# Side-chain preferences of a minibinder against a TetR family regulator

The binder covered a largely helical surface of a TetR family transcriptional regulator from Actinomycetes, where a patch of leucines and a proline lay beside a mostly acidic rim. It was a 64-residue minibinder that set two helices against this surface. Every structure described here was a model, and computation, with no measurement, decided whether an edit strengthened binding, weakened it or left it alone.

Target sequence: MVADYPDTGDLAADLHTQLTAVIDLLTPPDRSPVVGLIAEALHDPDLAQELRERLIRPRIAQFKERMRQAQLSGQVAADADLDLAVDLVYGPLYHRLVFHLGMPDARELKSLVAYALRALGPTSSAR

Starting binder sequence: EERRRRRRIRILKRILARLEKMIERAHDPDDDDDDDGDDEIIEFLEELIEIVKRRLKKLKRRER

Computed backbone of the complex, before any changes:
Amino acid sequence: MVADYPDTGDLAADLHTQLTAVIDLLTPPDRSPVVGLIAEALHDPDLAQELRERLIRPRIAQFKERMRQAQLSGQVAADADLDLAVDLVYGPLYHRLVFHLGMPDARELKSLVAYALRALGPTSSAR
Amino acid sequence: EERRRRRRIRILKRILARLEKMIERAHDPDDDDDDDGDDEIIEFLEELIEIVKRRLKKLKRRER
């Protein structure tokens, strides 16, 4: 989101790096102007539209391009819904933000990335 | 309506000032930050600032 999406060949590490940057922008939530802007967008449809079109959609496109490369390498299922992949990868952060549950630390974030990648990975032929 | 619009202007002005402070801190070479991330953070914050400025401009047109 904040940076060009990293592509080191290690998808788990690349996602961890990107999500760490997002967490840093949101922390601490009571002093982050990014958090304040998200809160205002919930009540202001015109602001929400500007954020979505000018910031969020371009960043989603970058994420999808990284995921498409991971599909080619077999780390993500070839038929994975990449719009839902965005929700799965980023959703836990905003769930925790909205309900004041505390942002994940580095160890917890590593686990969250691992769960997302298991959900997005190729399905075993034994099933 | 008008009271809600004035509150939004006040809040967005405060957010804008804090975003500008974040950019100043990201440019601080004494902060020991990795500069790779700082360039991308600065670009993200600049886009947020422009979005906030655009919204403020639209809200302020109604105050005339």

Each candidate was made from the best design so far and compared with it. Edits always refer to the binder.

## The leucine patch and its borders

The first candidate combined L12F and L48F. Binder Leu12, on helix 1, only grazed target Leu37 and Leu47, while binder Leu48, on helix 2, rested on target Leu37 and Leu55. Predicted affinity fell sharply, and the edits were discarded. Both rings made wider contact, Phe12 reaching target Glu40 and Phe48 adding target Val34 and Leu51. The extra bulk may have crowded a region that leucine already fitted.

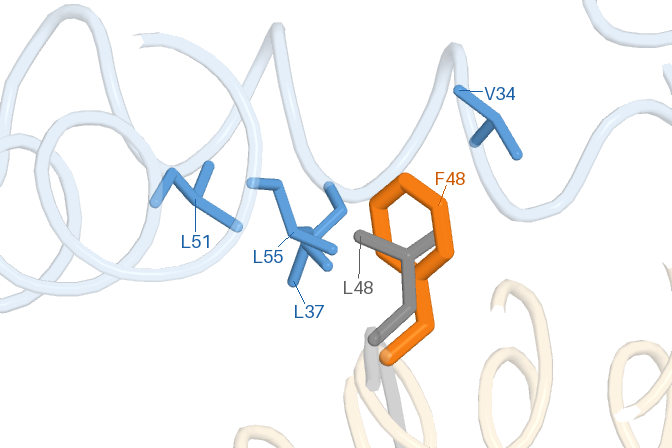
L48F among target Val34, Leu37, Leu51 and Leu55, with the old side chain in gray, the new one in orange and target residues in blue. The close-ups each come from a single predicted structure, whose polar contacts are dashed; the text goes by what most predictions agree on, which may be fewer bonds.

Next came R8M, I15L and I41K. Binder Arg8 had hydrogen-bonded to the backbone of target His43 and leaned on Asp44; Ile15 had covered target Gly36 and Leu37, and Ile41 had brushed target Leu25. The candidate ranked about level and was not kept. Met8 lost the hydrogen bond, Leu15 added target Pro33, and Lys41 formed a salt bridge with target Asp24. Gains and losses may have cancelled.

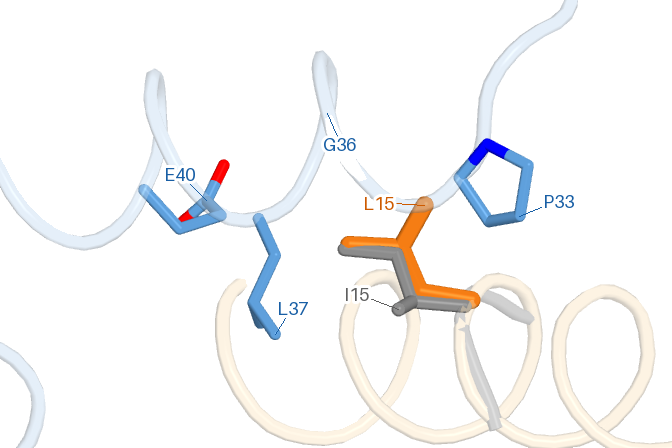
I15L beside target Pro33, Gly36, Leu37 and Glu40.

I11V and I51K altered binder Ile11, which lay against target Glu40, and binder Ile51, which sat among target Glu50, Leu51 and Arg54. This pair came out far behind in the prediction. The binder could not be placed reliably, so its new contacts were unknown. A charge beside target Leu51 and Arg54 was a plausible cause, although the two edits were not separated.

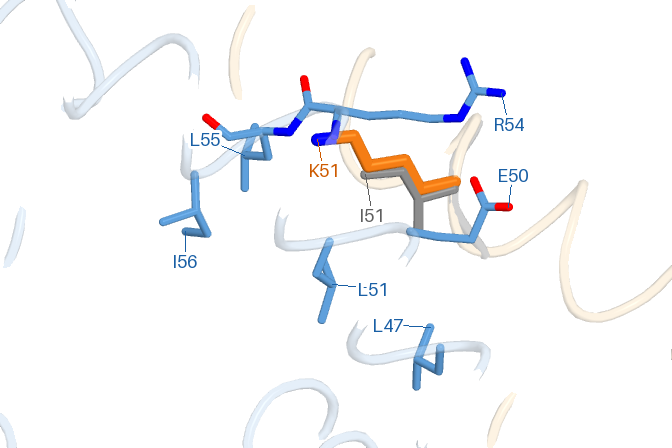
I51K laid onto the earlier design's pose, near target Leu47, Glu50, Leu51, Arg54 and Leu55.

R8M was then paired with M22F, replacing the arginine at target His43 and Asp44 and a methionine that touched target Pro33. The result was inferior by the score. Met8 kept only target Asp44, and Phe22 found no partner beyond target Pro33. Since R8M had appeared in a neutral candidate, suspicion fell on the rigid ring, though the lost hydrogen bond could also have mattered here.

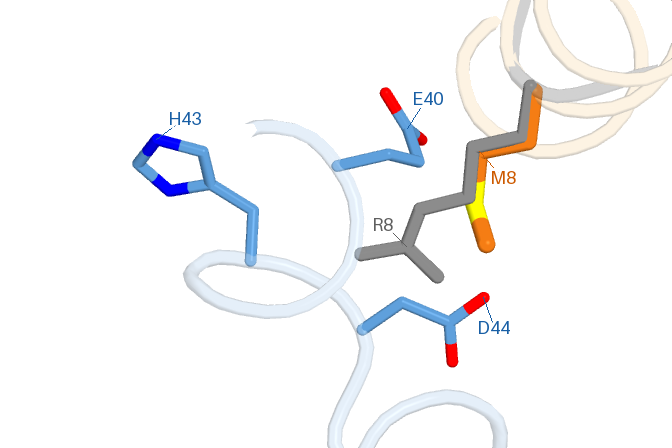
R8M near target Glu40, His43 and Asp44.

Another candidate carried L12E and R55Q. Binder Leu12 had lain at the edge of target Leu37 and Leu47, and binder Arg55 had formed salt bridges with target Asp44 and Asp46 while resting on Leu47. It ranked far lower. Glu12 put a negative charge near target Glu40 and Asp44, and Gln55 traded the salt bridges for a hydrogen bond to target Asp44. Added repulsion and reduced attraction at the acidic rim probably combined.

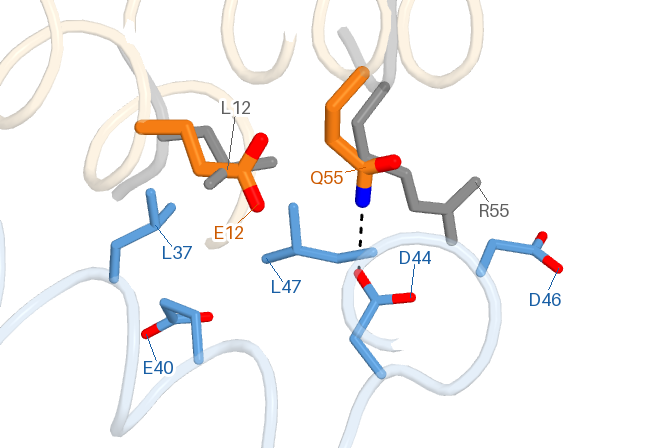
R55Q and L12E with target Leu37, Glu40, Asp44, Asp46 and Leu47.

I15N, I41V and R55E changed the isoleucine over target Gly36 and Leu37, the isoleucine near target Leu25, and the arginine paired with target Asp44 and Asp46. Predicted affinity held about steady, and the starting design remained the best so far. Asn15 lay on target Pro33, Gly36 and Leu37, Val41 and Glu55 made only glancing contact, and binder Phe44 gained target Val34 and Arg59. The contacts did not explain why the charge reversal was tolerated, but the Arg55 salt bridges appeared dispensable in this setting.

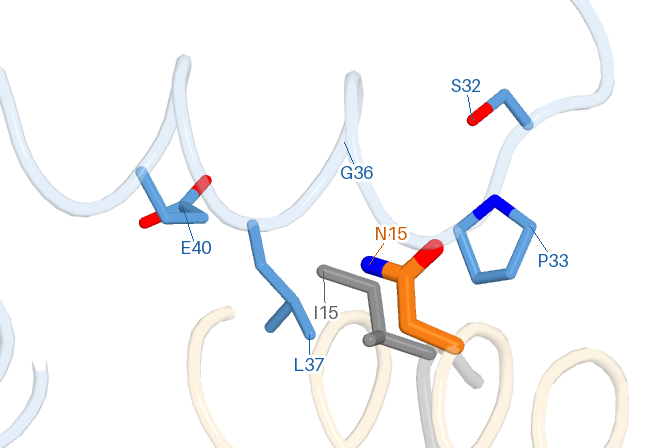
I15N beside target Ser32, Pro33, Gly36, Leu37 and Glu40.

## Helix 2 and the surface around target Ala21 and Arg54

I15L and I41K returned, this time with F44I. Binder Ile15 had touched target Gly36 and Leu37, Ile41 had just reached target Leu25, and Phe44 had spanned target Leu25 and Leu55. Predicted affinity rose, and all three edits were carried forward. Leu15 added target Pro33, while Lys41 lay along target Ala21 and Leu25 and paired with Asp24. Ile44 kept both leucines and met target Arg59, which also formed a salt bridge with binder Glu40. The smaller side chain at position 44 may have let helix 2 settle more closely. However, the earlier candidate with I15L and I41K had also carried R8M, so F44I was not strictly isolated.

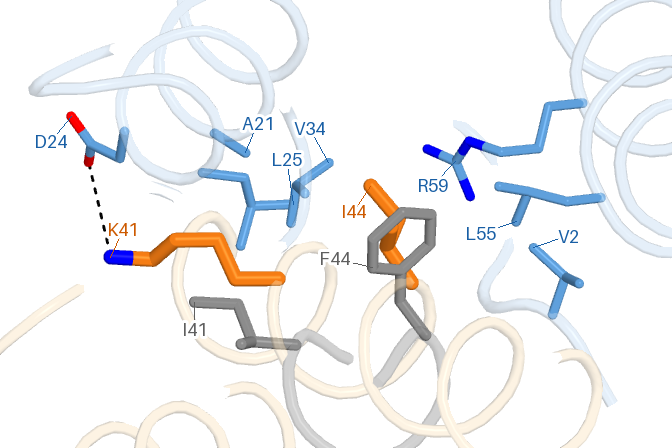
F44I and I41K with target Ala21, Asp24, Leu25, Val34, Leu55 and Arg59.

On this new background, R18Y, K41E and R54Q were made together. Binder Arg18 had hydrogen-bonded to the backbone of target Arg31 and touched Pro33, and Lys41 had paired with target Asp24. Binder Arg54 had bridged to target Glu50 while lying against the target's own Arg54. The candidate ranked lower. Tyr18 retained only target Pro33, Glu41 faced the like charge of target Asp24, and Gln54 had no lasting contact. Each edit removed a polar interaction, so any could have contributed.

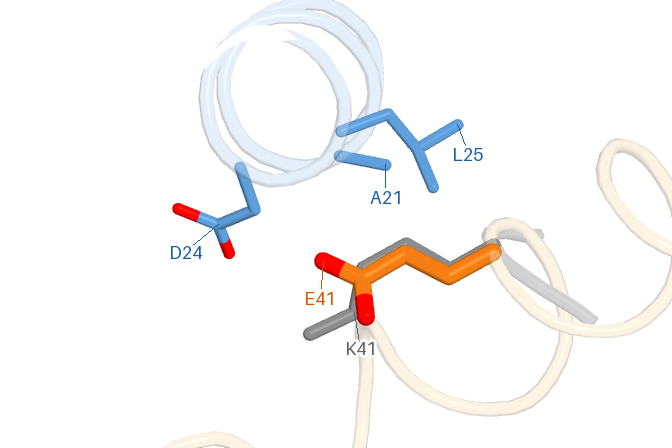
K41E next to target Ala21, Asp24 and Leu25.

M22L, E40S and E47M followed. Binder Met22 had touched target Leu25 and Pro33. Binder Glu40 had rested on target Gln18 and Ala21 and paired with Arg59, and binder Glu47 had paired with target Arg54 beside Leu55. The prediction scarcely moved, and none was adopted. Leu22 kept target Pro33, Ser40 made only faint contact, and Met47 still lay on target Arg54 and Leu55. The lost salt bridges may have been worth little, as is common where water competes for charged groups.

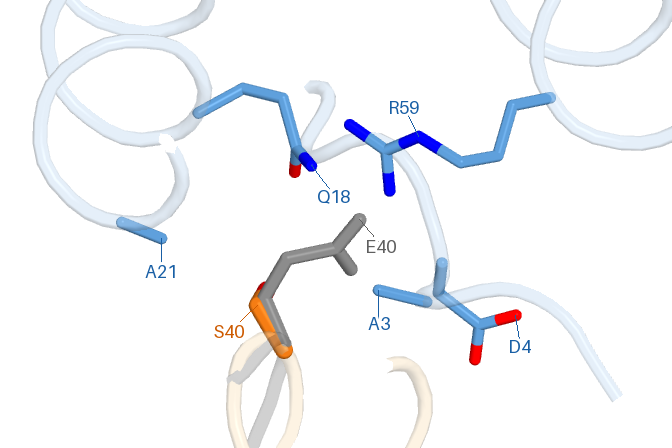
E40S near target Ala3, Asp4, Gln18, Ala21 and Arg59.

E43N and R54D replaced binder Glu43, which skimmed target Met1 and Ala3, and binder Arg54, which sat by target Glu50 and Arg54. The candidate roughly tied with the best design so far. Asn43 stayed peripheral, Asp54 formed a salt bridge with target Arg54, and binder Ile44 lost target Leu55. With both charges on offer nearby, the reversal probably just exchanged one partner for another.

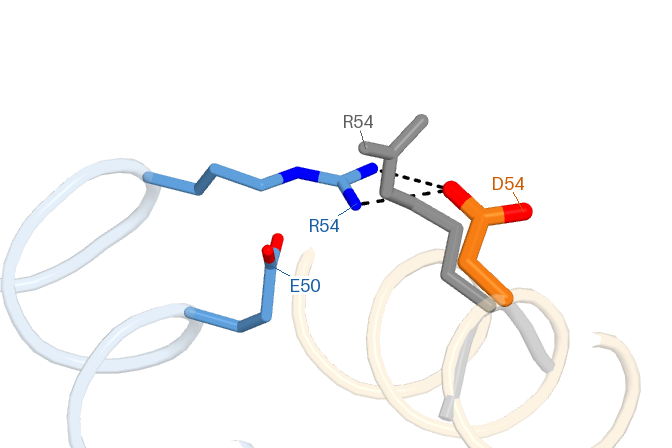
R54D facing target Glu50 and Arg54.

E40L and E50A removed two binder glutamates, the first touching target Gln18, Ala21 and Arg59 and the second lacking a regular partner. Predicted affinity was essentially unchanged, so both glutamates stayed. Leu40 kept target Gln18 and Ala21 without the salt bridge, Ala50 remained out of contact, and binder Arg7 lost its pairing with target Glu40. Nonpolar contact may have roughly repaid the lost charge interactions.

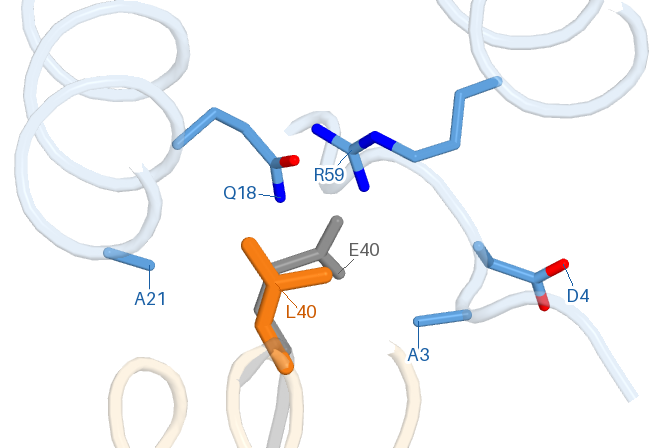
E40L with target Ala3, Asp4, Gln18, Ala21 and Arg59.

G37V and E40I lay about one helical turn apart. Binder Gly37 had hardly reached target Thr17 and Ala21, and binder Glu40 had met target Gln18, Ala21 and Arg59. The candidate came out ahead in the prediction and became the best design so far. Val37 sat on target Thr17, Thr20 and Ala21, and Ile40 on target Thr17, Gln18 and Ala21. The branched side chains probably formed a nonpolar cover for the methyl groups of these threonines and the alanine. Neither edit was tested alone, so the credit belonged to the pair.

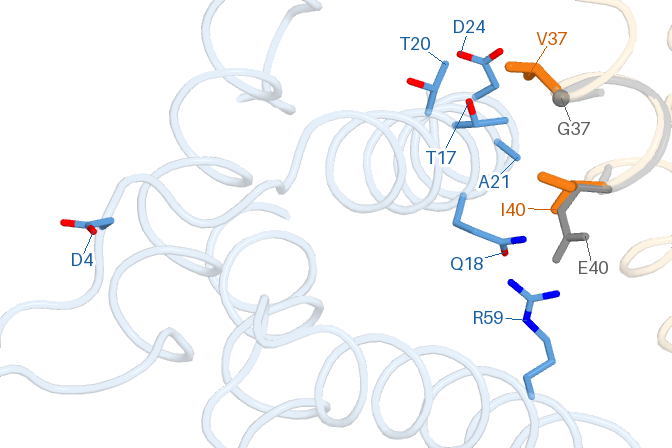
E40I and G37V against target Thr17, Gln18, Thr20 and Ala21.

## The acidic rim and the edges of the interface

R8M, D39Q and R54D were applied next. Binder Arg8 had engaged the backbone of target His43 and the charge of Asp44, Asp39 had no consistent partner, and binder Arg54 had adjoined target Glu50 and Arg54. By the score, the candidate was neither superior nor inferior, and it was set aside. Met8 still touched target Asp44, Gln39 stayed free, and Asp54 paired with target Arg54. The polar contacts of binder Arg8 again appeared replaceable.

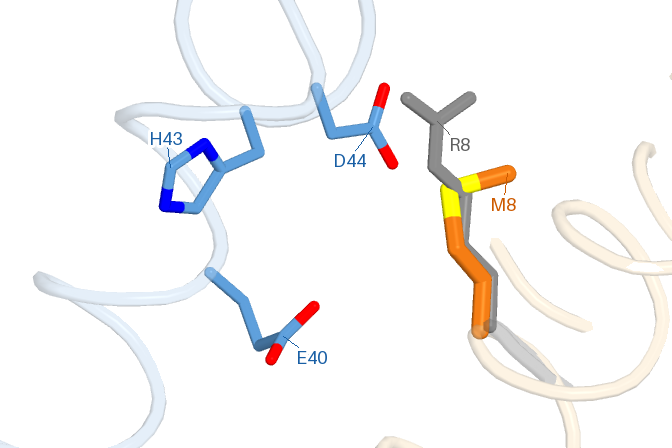
R8M alongside target Glu40, His43 and Asp44.

R54D was also combined with I11T, changing the arginine by target Glu50 and Arg54 and the isoleucine on target Glu40. The ranking stayed much the same, and neither edit was retained. Thr11 preserved the contact with target Glu40, and Asp54 again bridged to target Arg54. Threonine branches like isoleucine, which may have sufficed against a polar neighbour.

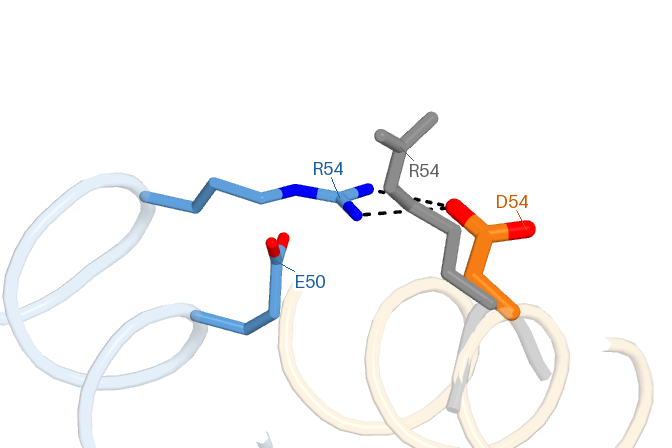
R54D beside target Glu50 and Arg54.

R8H and L12P both fell in helix 1, where Arg8 had held target His43 and Asp44 and Leu12 had lightly touched target Leu37 and Leu47. Predicted affinity fell. His8 only brushed target Asp44, and Pro12 made no stable contact. Proline lacks the backbone hydrogen that a helix needs, and losing Arg8 had been tolerated elsewhere, so a disturbed helix was the likelier explanation.

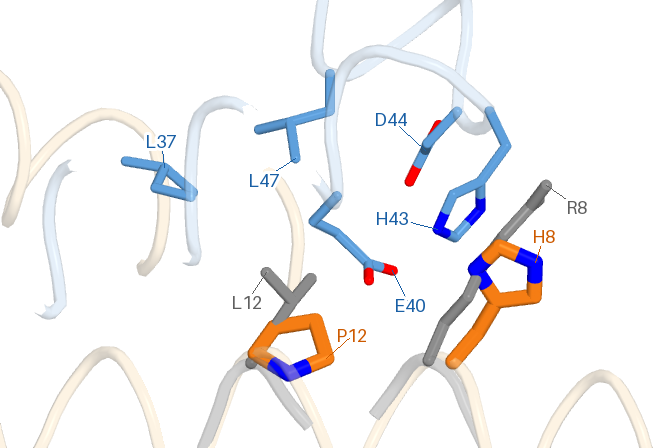
R8H and L12P near target Leu37, Glu40, His43, Asp44 and Leu47.

D30L and R62M changed two binder loop residues, neither of which had a persistent target contact. The candidate came out about even and was not carried forward. Leu30 and Met62 likewise found no partner, suggesting that nonpolar side chains offered nothing away from the interface.

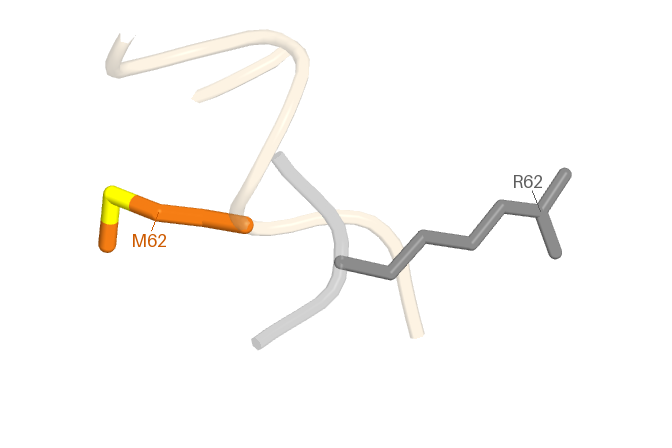
R62M, with no target residue near enough to be drawn.

L19F enlarged a binder residue on target Pro33, while I40V shortened the one on target Thr17, Gln18 and Ala21. Predicted affinity showed no clear change, and the best design so far stood. Phe19 extended to target Val34 and Leu37, but binder Leu48 lost target Leu37 and Val40 lost target Thr17. Contact seemed to have been redistributed with little net gain.

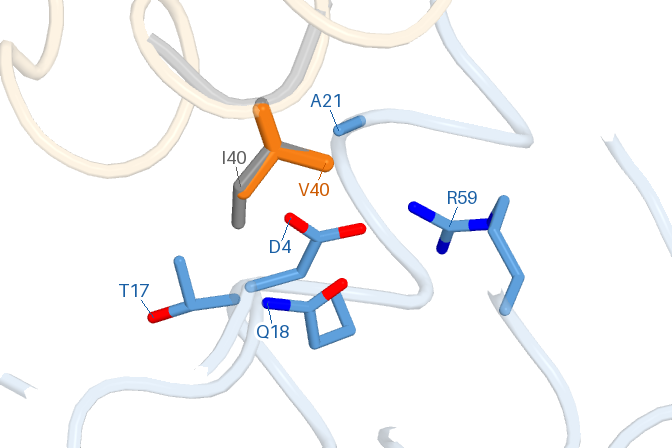
I40V with target Asp4, Thr17, Gln18, Ala21 and Arg59.

I11T and E43N replaced the isoleucine on target Glu40 and a binder glutamate that by then had no settled contact. This candidate ranked alongside the best design so far without displacing it. Thr11 stayed on target Glu40 and Asn43 just reached target Arg59, consistent with both positions accepting small polar side chains.

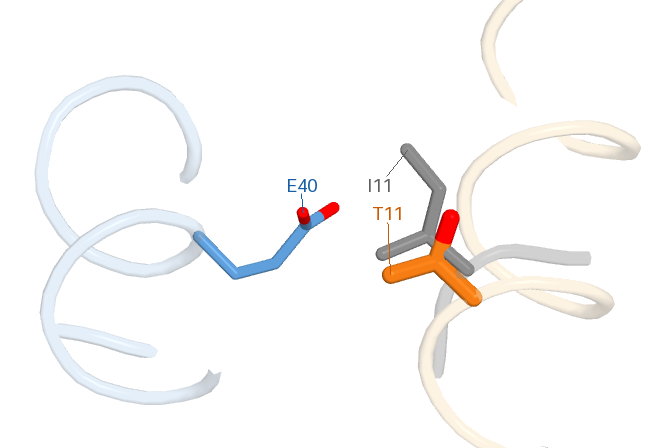
I11T against target Glu40.

## The interface as a whole

The best design overall carried I15L, I41K and F44I together with G37V and E40I, and it ranked far higher than the starting design. Its interface was predicted with confidence.

Final binder sequence: EERRRRRRIRILKRLLARLEKMIERAHDPDDDDDDDVDDIKIEILEELIEIVKRRLKKLKRRER

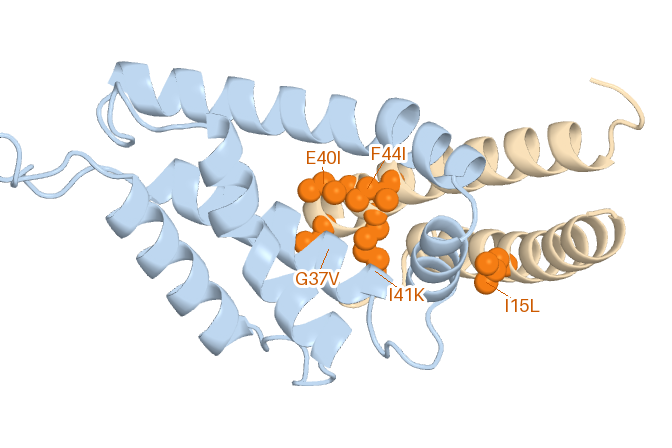
The final complex, with the target in pale blue, the binder in pale orange and the side chains that differ from the start as orange spheres.

The predictions favored medium-sized aliphatic side chains over the target's nonpolar patch. Binder Leu15, Leu19 and Met22 surrounded target Pro33, while binder Ile44, Leu45, Leu48, Ile51 and Val52 covered target Leu25, Val34, Leu37, Leu51 and Leu55. They also favored extending this surface toward target Thr17, Thr20 and Ala21 with branched nonpolar residues at binder positions 37 and 40, next to a lysine at 41 facing target Asp24. These preferences were inferred from edits made in groups.

The polar edges were more permissive. Binder Arg8 and Arg55 complemented the acidic rim, yet each was replaced in some combination without predicted loss. Binder position 54 accepted either charge, and position 11 accepted threonine.

The changes to avoid, each seen only in a combination that ranked lower, were chiefly phenylalanine at binder positions 12, 22 and 48, glutamate or proline at 12, lysine at 51, and glutamate at 41. Binder Leu12 deserved particular care despite its light contact, since every candidate that replaced it fell behind in the prediction.